# Designing an antibody against a bacterial dynein gamma chain protein

The target is a bacterial protein annotated as a dynein gamma chain, possibly one domain of it. The site is mostly helical and rich in acidic side chains.

Target sequence: MCTNGINTGQFEQMIDQIDDHIKLERRWAHTLAHNASDAGFETVGEKLHQVQALLDEVRATLDDAKDALEDDAQNASGVTVSLV

Starting antibody Fv: VH: DVQLQESGPSLVKPSQTLSLTCSVTGDSVRVRSWSWIRKFPGNRLEYMGYVRSSGGTKYNPSLKSRISITRDTSKNQYYLDLNSVTTEDTATYYCANRRFAYWGQGTLVTVSA VL: DIVLTQSPATLSVTPGNSVSLSCRASQSVGILLHWYQQKSHESPRLLIKYASTLFSGIPSRFRGRGRGTRFRLSINSVETEDFGMYFCQQTKGRPATFGGGTKLEIK

The predicted pose of the binder on its target:
Amino acid sequence: MCTNGINTGQFEQMIDQIDDHIKLERRWAHTLAHNASDAGFETVGEKLHQVQALLDEVRATLDDAKDALEDDAQNASGVTVSLV
Amino acid sequence: DVQLQESGPSLVKPSQTLSLTCSVTGDSVRVRSWSWIRKFPGNRLEYMGYVRSSGGTKYNPSLKSRISITRDTSKNQYYLDLNSVTTEDTATYYCANRRFAYWGQGTLVTVSA
Amino acid sequence: DIVLTQSPATLSVTPGNSVSLSCRASQSVGILLHWYQQKSHESPRLLIKYASTLFSGIPSRFRGRGRGTRFRLSINSVETEDFGMYFCQQTKGRPATFGGGTKLEIK
């Protein structure tokens, strides 16, 4: 199914690319949070762990977007379309 | 990068509960949807169900009364429980992400008296 | 449940030749049909999503076609690593279901 010149499979791959970037940034935030804690910067470490949690929510939302893409493709492919 | 590994007993007696663990590395169980699939003797594949990032589940209706898929996000694991097994539940069990891009190696479970 | 019927059950081919595998659905699945390869003692490997979209890292000799109830997987110039089982899967209906498979073997 093509939508706006991008088929469903390509759209899913583009969402995956965004998710790959967020996964990397989540990893960096995790490392920096531990470095901050090791250096005695407790409040900085706590804020960086909060950043990790927000990035996890971004990733969960991207996963939801892929579910929605599959559901939208199912509806667009509808088996009950009839000519009257 | 993403790896899944099934573990659990290879032999289960009829009427007991089959319990399997999928251990995930390289990605987070919390932020993804994860599934179980099984392959019967004779190469028939059956989708069993999945657990969503929200914690909600969706199961194959043929298994609905017997199946439970749960997770432990602190251990980065998710689980299959299949109740009241019979010899017809003998199969190789796979864990996989919902979209089936990553699969575990599979574990053979035999149901025998 | 939507039944997927794969044919032939076994297909023998000499490496270098091309083959086409069939998957027929008992009712329309639109483009929500996907193809997997499974070699002996390995896990399934996703080849094609949405009838025709080649998955990342899959060689271009694999090609999917079809819509609705009739689907085909083509392998142009079969290589020795291509031998094994091939399964189709639909995700239009609930539950998702798999075909019975086609075994591709050396002639």
């Amino acid at each position: 199914m093509c939508t706006n010149g991008i088929n469903t499979g390509q759209f899913e791959q583009m969402i995956d690319q965004i998710d790959d970037h967020i996964k990397l940034e989540r990893r960096w935030a995790h490392t920096l949070a531990h470095n901050a804690s090791d250096a005695g910067f407790e409040t900085v470490g706590e804020k960086l762990h909060q950043v990790q949690a927000l990035l996890d929510e971004v990733r969960a939302t991207l996963d939801d977007a892929k579910d929605a893409l599959e559901d939208d493709a199912q509806n667009a492919s509808g088996v009950t379309v009839s000519l009257v | 990068d993403v790896q899944l590994q099934e573990s659990g007993p290879s032999l289960v007696k009829p009427s007991q509960t089959l319990s399997l663990t999928c251990s995930v590395t390289g990605d987070s169980v919390r932020v993804r949807s994860w599934s179980w699939i099984r392959k019967f003797p004779g190469n028939r594949l059956e989708y069993m169900g999945y657990v969503r990032s929200s914690g909600g589940t969706k199961y194959n209706p043929s298994l609905k009364s017997r199946i439970s898929i749960t997770r432990d996000t602190s251990k980065n694991q998710y689980y299959l429980d299949l109740n009241s097994v019979t010899t017809e539940d003998t199969a190789t069990y796979y864990c996989a992400n919902r979209r089936f891009a990553y699969w575990g190696q599979g574990t053979l479970v035999t149901v025998s008296a | 449940d939507i039944v997927l019927t794969q044919s032939p059950a076994t297909l023998s081919v000499t490496p270098g030749n091309s083959v086409s595998l069939s998957c027929r659905a008992s009712q329309s699945v639109g483009i929500l049909l996907h193809w997997y390869q499974q070699k002996s003692h390995e896990s399934p490997r996703l080849l094609i999503k949405y009838a025709s979209t080649l998955f990342s890292g899959i060689p271009s000799r694999f090609r999917g076609r079809g819509r609705g109830t009739r689907f085909r997987l083509s392998i142009n110039s079969v290589e020795t690593e291509d031998f094994g089982m091939y399964f189709c899967q639909q995700t239009k209906g609930r539950p998702a279901t798999f075909g019975g498979g086609t075994k591709l073997e050396i002639k």

Every statement about binding is inferred from computed structures, and nothing has been measured. Residues are numbered sequentially along each chain.

Initially, the heavy chain faces target Asp19, Lys23 and the stretch from Asp56 to Glu70. The light chain meets target Thr8, Gly9, Glu12 and the stretch from Glu70 to Gln74. Each mutant is compared with the reference, the best design so far.

## Heavy-chain S33Y and R52Y, light-chain Y50Q

What happens when tyrosines enter CDR-H1 and CDR-H2 and one leaves CDR-L2?

Prediction: Affinity is expected to drop sharply, and no reliable pose emerges. In the reference, heavy-chain Ser33 hydrogen-bonds to target Asp63, Arg52 grazes target Asp67, and light-chain Tyr50 lies against target Thr8 and Gly9 while hydrogen-bonding to Glu12. Crowding at 33 or losing that ring could be responsible.

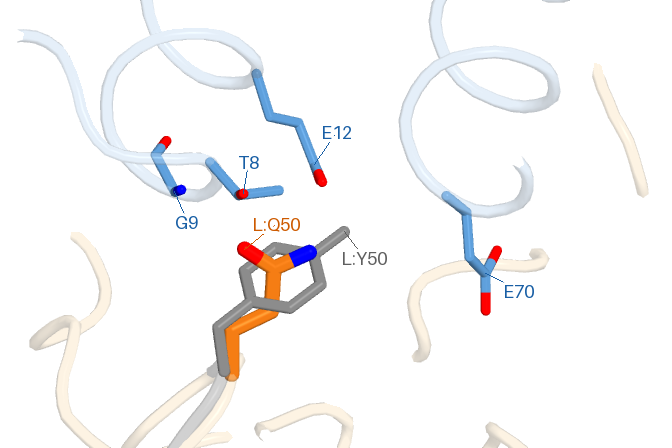
Light-chain Y50Q overlaid on the reference pose near target Thr8, Gly9 and Glu12, with the old side chain gray, the new orange and target residues blue. These views use one predicted model apiece and draw its polar contacts as dashes; the text goes by what most predictions agree on, which may be fewer bonds.

## Heavy-chain S33L and R99K

How do leucine in CDR-H1 and lysine in CDR-H3 fare?

Prediction: This mutant falls far behind, without a dependable pose. Heavy-chain Arg99 normally bridges target Asp63 and Asp67, which lysine's smaller charged group may do less well. Leucine also cannot reproduce Ser33's side-chain hydrogen bond.

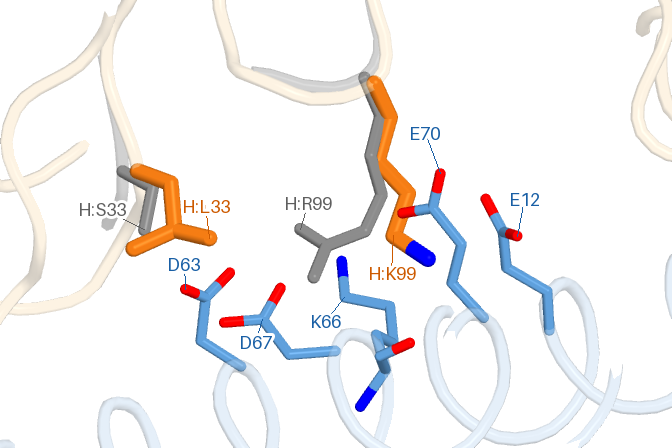
Heavy-chain S33L and R99K overlaid on the reference pose near target Asp63, Lys66 and Asp67.

## Heavy-chain R32K and R98N

What follows from replacing arginines in CDR-H1 and CDR-H3?

Prediction: Affinity is expected to stay about level, so the reference stands. Heavy-chain Lys32 keeps the salt bridge to target Asp19 but only packs against Asp63. Asn98 gives up the bridges to target Asp67 and Glu70. A new one between heavy-chain Arg52 and target Asp64 may compensate.

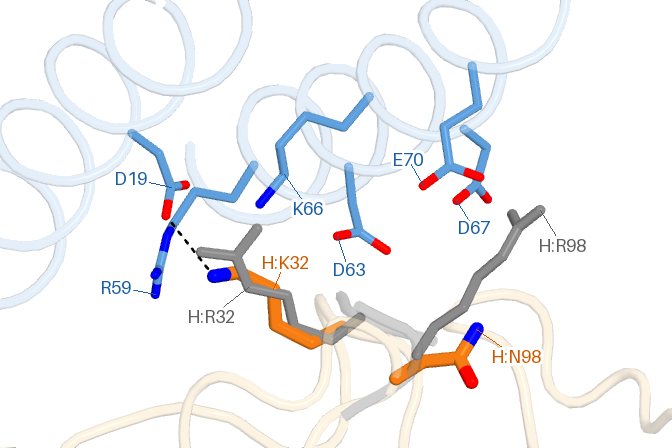
Heavy-chain R32K and R98N near target Asp19, Asp63, Asp67 and Glu70.

## Heavy-chain S28F, light-chain S28W and T91R

What do aromatics in both CDR1 loops and arginine in CDR-L3 bring?

Prediction: Together they are expected to enhance affinity, and all carry forward. Light-chain Arg91 turns a hydrogen bond with target Glu70 into a salt bridge, suiting this acidic surface. Neither serine had a steady contact; now heavy-chain Phe28 rests against target Arg26, while light-chain Trp28 finds no lasting partner.

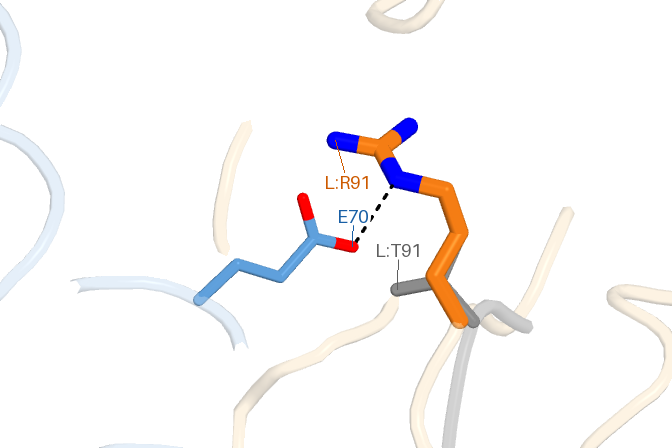
Light-chain T91R beside target Glu70.

## Heavy-chain S33G

What does removing this CDR-H1 side chain do?

Prediction: Little changes, and serine stays. The side-chain hydrogen bond to target Asp63 disappears, but the backbone bond survives, and heavy-chain Arg52 gains a bridge to target Asp64. With the earlier tyrosine and leucine mutants, this suggests that smallness matters more than the hydroxyl.

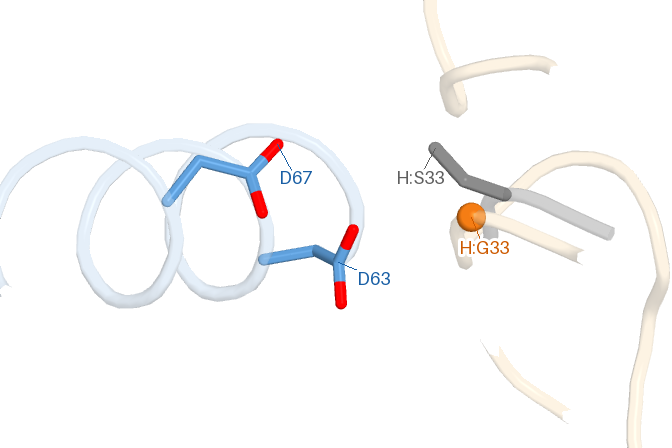
Heavy-chain S33G near target Asp63 and Asp67.

## Heavy-chain S53T

How does an extra methyl group in CDR-H2 play out?

Prediction: The mutant comes out ahead and becomes the reference. Serine only brushed target Ala60 and Asp64, whereas threonine packs against Ala60 and Asp63 and hydrogen-bonds to Asp64. The branched side chain probably fills space while positioning its hydroxyl, outweighing a lost bridge between heavy-chain Arg52 and target Asp67.

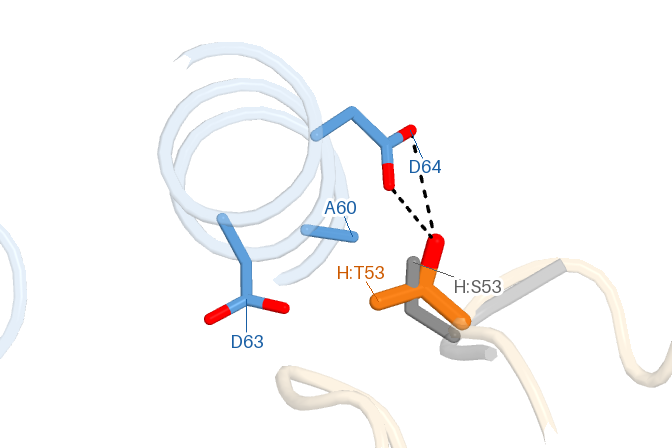
Heavy-chain S53T near target Ala60, Asp63 and Asp64.

## Heavy-chain R98H, light-chain T53K and G93Y

What results from changing CDR-H3, CDR-L2 and CDR-L3 together?

Prediction: The combination is expected to reduce affinity greatly. Light-chain Lys53 leaves target Gly9 for salt bridges with Asp16 and Asp20, and Tyr93, like glycine, hardly engages. Heavy-chain His98 trades its bridges for a hydrogen bond to target Asp67. The pose shifts and CDR-H1 loses target Lys23, Arg26 and its bridge to Arg59, perhaps costing more than the new pairs return.

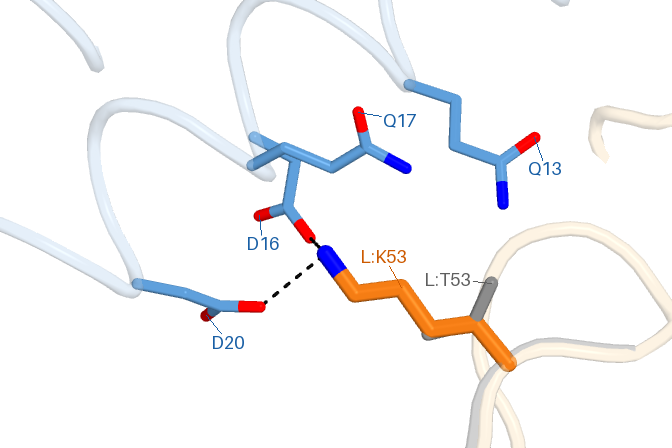
Light-chain T53K near target Asp16 and Asp20, with the old binder overlaid on the new pose.

## Light-chain W28S

What happens when CDR-L1 regains its serine?

Prediction: The two designs finish about even, and tryptophan remains. It only skims target Ser77, and serine makes no steady contact. The earlier triple mutant's gain therefore probably came from heavy-chain Phe28, light-chain Arg91 or both.

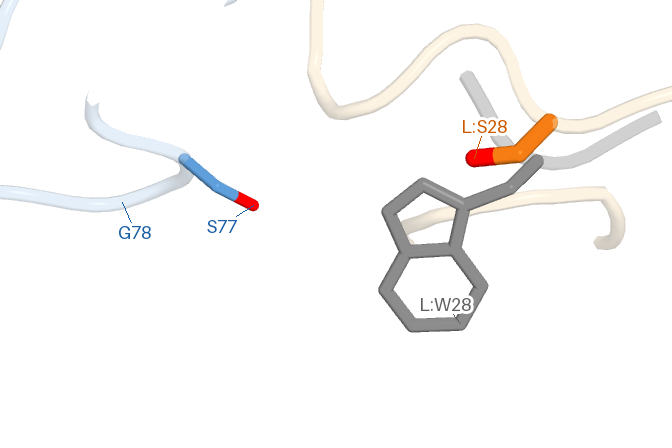
Light-chain W28S near target Ser77 and Gly78.

## Heavy-chain R98Y, light-chain Y50W

How does the site respond to tyrosine in CDR-H3 and tryptophan in CDR-L2?

Prediction: A large loss of affinity is expected. Light-chain Trp50 reaches target Leu69 and Glu70 but lacks tyrosine's hydrogen bond to Glu12. Heavy-chain Tyr98 exchanges salt bridges for contact with target Asp67 and Leu83. The pose moves, suggesting that the added bulk fits poorly.

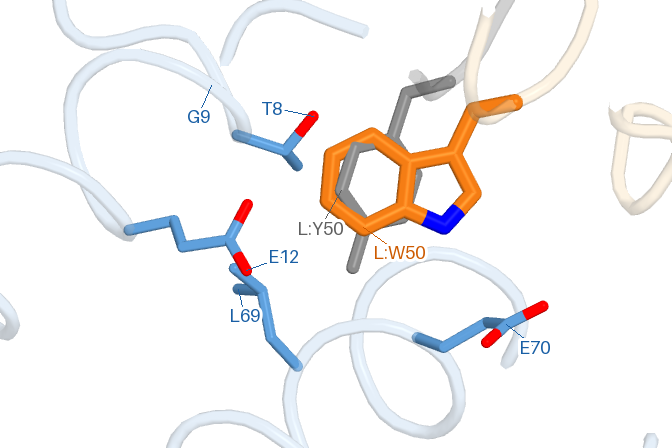
Light-chain Y50W near target Thr8, Gly9, Glu12, Leu69 and Glu70.

## Light-chain L32F and K92V

What do phenylalanine in CDR-L1 and valine in CDR-L3 do?

Prediction: The pair comes out ahead, and both are kept. Phe32 retains leucine's packing against target Ala73 and Gln74 and adds Val79. Val92 also meets target Val79, giving up lysine's contacts with Gln74. A small hydrophobic cluster plausibly explains the gain, though heavy-chain Arg99 also acquires a bridge to target Glu12.

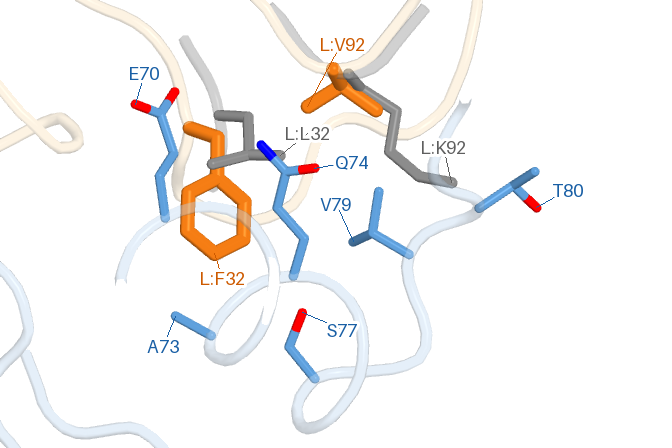
Light-chain L32F and K92V near target Ala73, Gln74 and Val79.

## Heavy-chain V31S, light-chain V92Y

What if valines in CDR-H1 and CDR-L3 become serine and tyrosine?

Prediction: The mutant trails by a wide margin. Heavy-chain Ser31 keeps valine's contact with target Arg59 but loses Asp56. Light-chain Tyr92 lies against target Gln74 instead of Val79, and Phe32 loses Val79 too. Either loss of packing could matter.

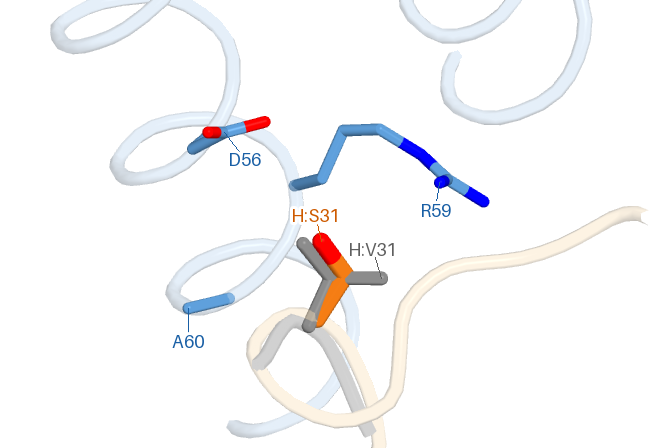
Heavy-chain V31S near target Asp56, Arg59 and Ala60.

## Heavy-chain R30T, light-chain V92Y

How does the same tyrosine fare with a different CDR-H1 mutation?

Prediction: Affinity is expected to fall steeply. Heavy-chain Thr30 forfeits the salt bridge to target Glu57 and just grazes Ala60. The cluster around target Val79 comes apart again, making light-chain Tyr92 a likely contributor, although it is never tested alone.

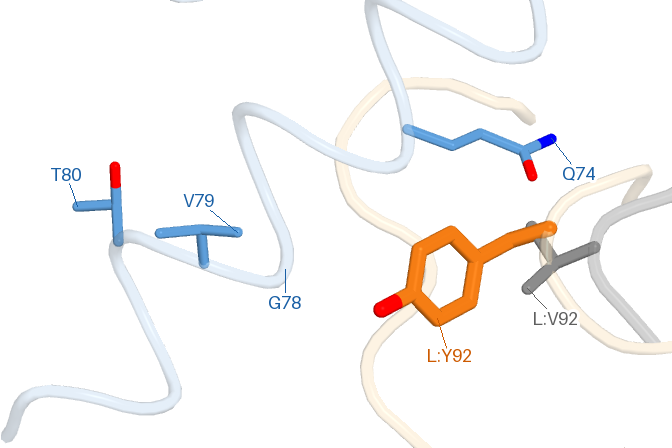
Light-chain V92Y near target Gln74 and Val79.

## Heavy-chain R99D, light-chain T53L

What comes of a charge reversal in CDR-H3 and leucine in CDR-L2?

Prediction: This design lands well behind the reference. Heavy-chain Asp99 pairs with target Lys66 but abandons the bridges to Glu12, Asp63 and Asp67, and puts negative charge near Glu12. Light-chain Leu53 touches target Gly9 as threonine did, so the reversal is the likelier cause.

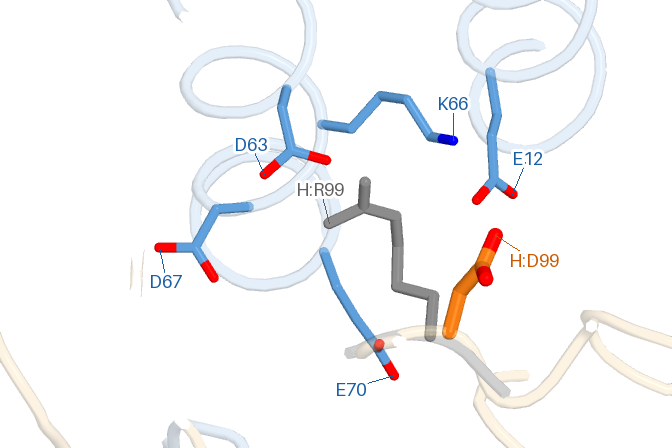
Heavy-chain R99D amid target Glu12, Asp63, Lys66 and Asp67.

## Heavy-chain G26D, light-chain W28S

What does aspartate in CDR-H1 do alongside serine in CDR-L1?

Prediction: These mutations are expected to enhance affinity, and both join the reference. The contacts do not explain why. Heavy-chain Asp26 keeps glycine's backbone hydrogen bond to target Lys23, while light-chain Ser28 largely gives up tryptophan's recently acquired packing against target Val79. Longer-range attraction between aspartate and the target's basic residues is one possibility.

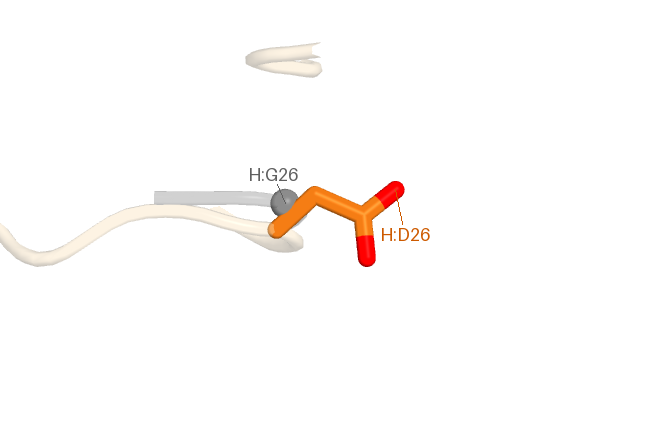
Heavy-chain G26D, with no target residue close enough to be drawn.

## Heavy-chain D27N, light-chain I31D

What happens when CDR-H1 loses a negative charge and CDR-L1 gains one?

Prediction: Much weaker binding is expected. Heavy-chain Asn27 loses the salt bridge to target Arg59, and light-chain Asp31 loses isoleucine's packing against target Met1. The pose shifts, and heavy-chain Asp26 and Val31 also lose their contacts.

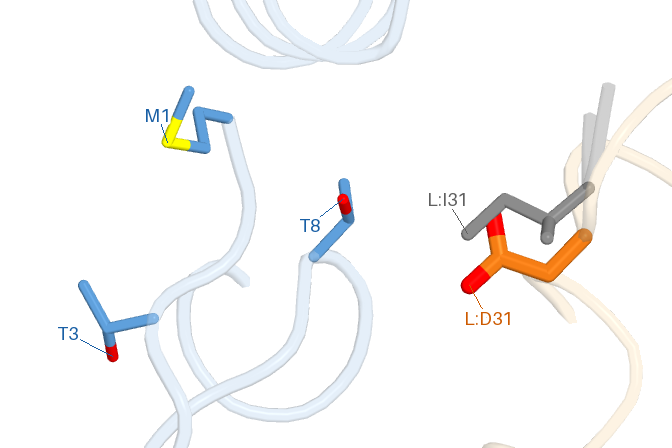
Light-chain I31D near target Met1, Thr3 and Thr8.

## Heavy-chain D27N, light-chain Y50F

And if that asparagine accompanies removal of a CDR-L2 hydroxyl?

Prediction: The mutant comes out far behind. Light-chain Phe50 still packs against target Thr8, Gly9 and Glu70 but loses Glu12. The bridge to target Arg59 vanishes again, along with neighbouring CDR-H1 contacts. Heavy-chain Asp27 may anchor that loop, though neither mutation is isolated.

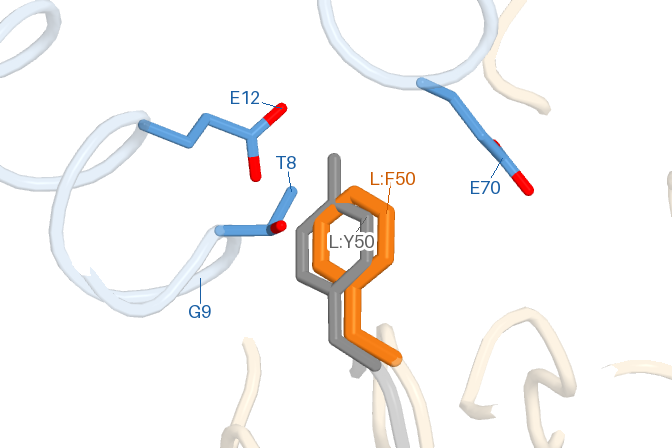
Light-chain Y50F near target Thr8, Gly9, Glu12 and Glu70.

## The final design

The best design carries heavy-chain G26D, S28F and S53T with light-chain L32F, T91R and K92V. It comes out far ahead of the start in the prediction, with a confidently modelled interface.

Final sequence: VH: DVQLQESGPSLVKPSQTLSLTCSVTDDFVRVRSWSWIRKFPGNRLEYMGYVRTSGGTKYNPSLKSRISITRDTSKNQYYLDLNSVTTEDTATYYCANRRFAYWGQGTLVTVSA VL: DIVLTQSPATLSVTPGNSVSLSCRASQSVGIFLHWYQQKSHESPRLLIKYASTLFSGIPSRFRGRGRGTRFRLSINSVETEDFGMYFCQQRVGRPATFGGGTKLEIK

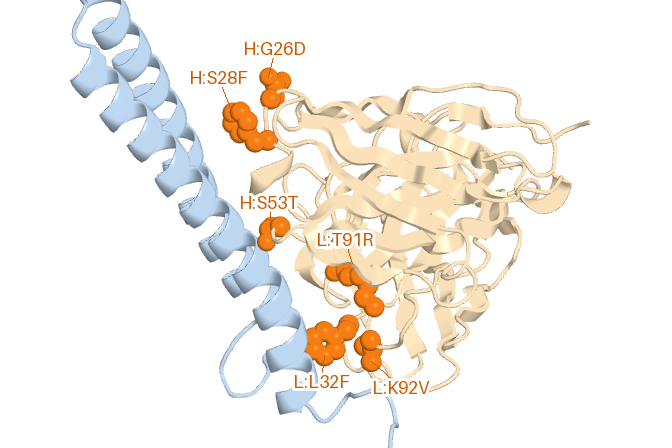
The final complex, with the target pale blue, the binder pale orange and side chains that differ from the start as orange spheres.

## What this target wants from a binder

The predictions favor positive charge against the target's acidic side chains: heavy-chain Arg99 for Glu12, Asp63 and Asp67, and light-chain Arg91 for Glu70. Heavy-chain 32 and 98 tolerate lysine and asparagine together, although mutants with histidine or tyrosine at 98 fare poorly. The target's basic patch appears to suit heavy-chain Asp26 near Lys23, Asp27 against Arg59 and Phe28 against Arg26.

They also favor closely fitted side chains: heavy-chain Val31, a small residue at 33, and Thr53, the only gain from a single mutation. In the light chain, the preferred set is Tyr50 for target Glu12, Ile31 for Met1, and Phe32 with Val92 for the patch around Gln74 and Val79.

The predictions disfavor bulk at heavy-chain 33, tyrosine at light-chain 92, replacing heavy-chain Asp27, Arg99 or light-chain Tyr50, and gaining contacts at the cost of shifting the pose. These warnings come from combined mutations, so each individual attribution remains an inference.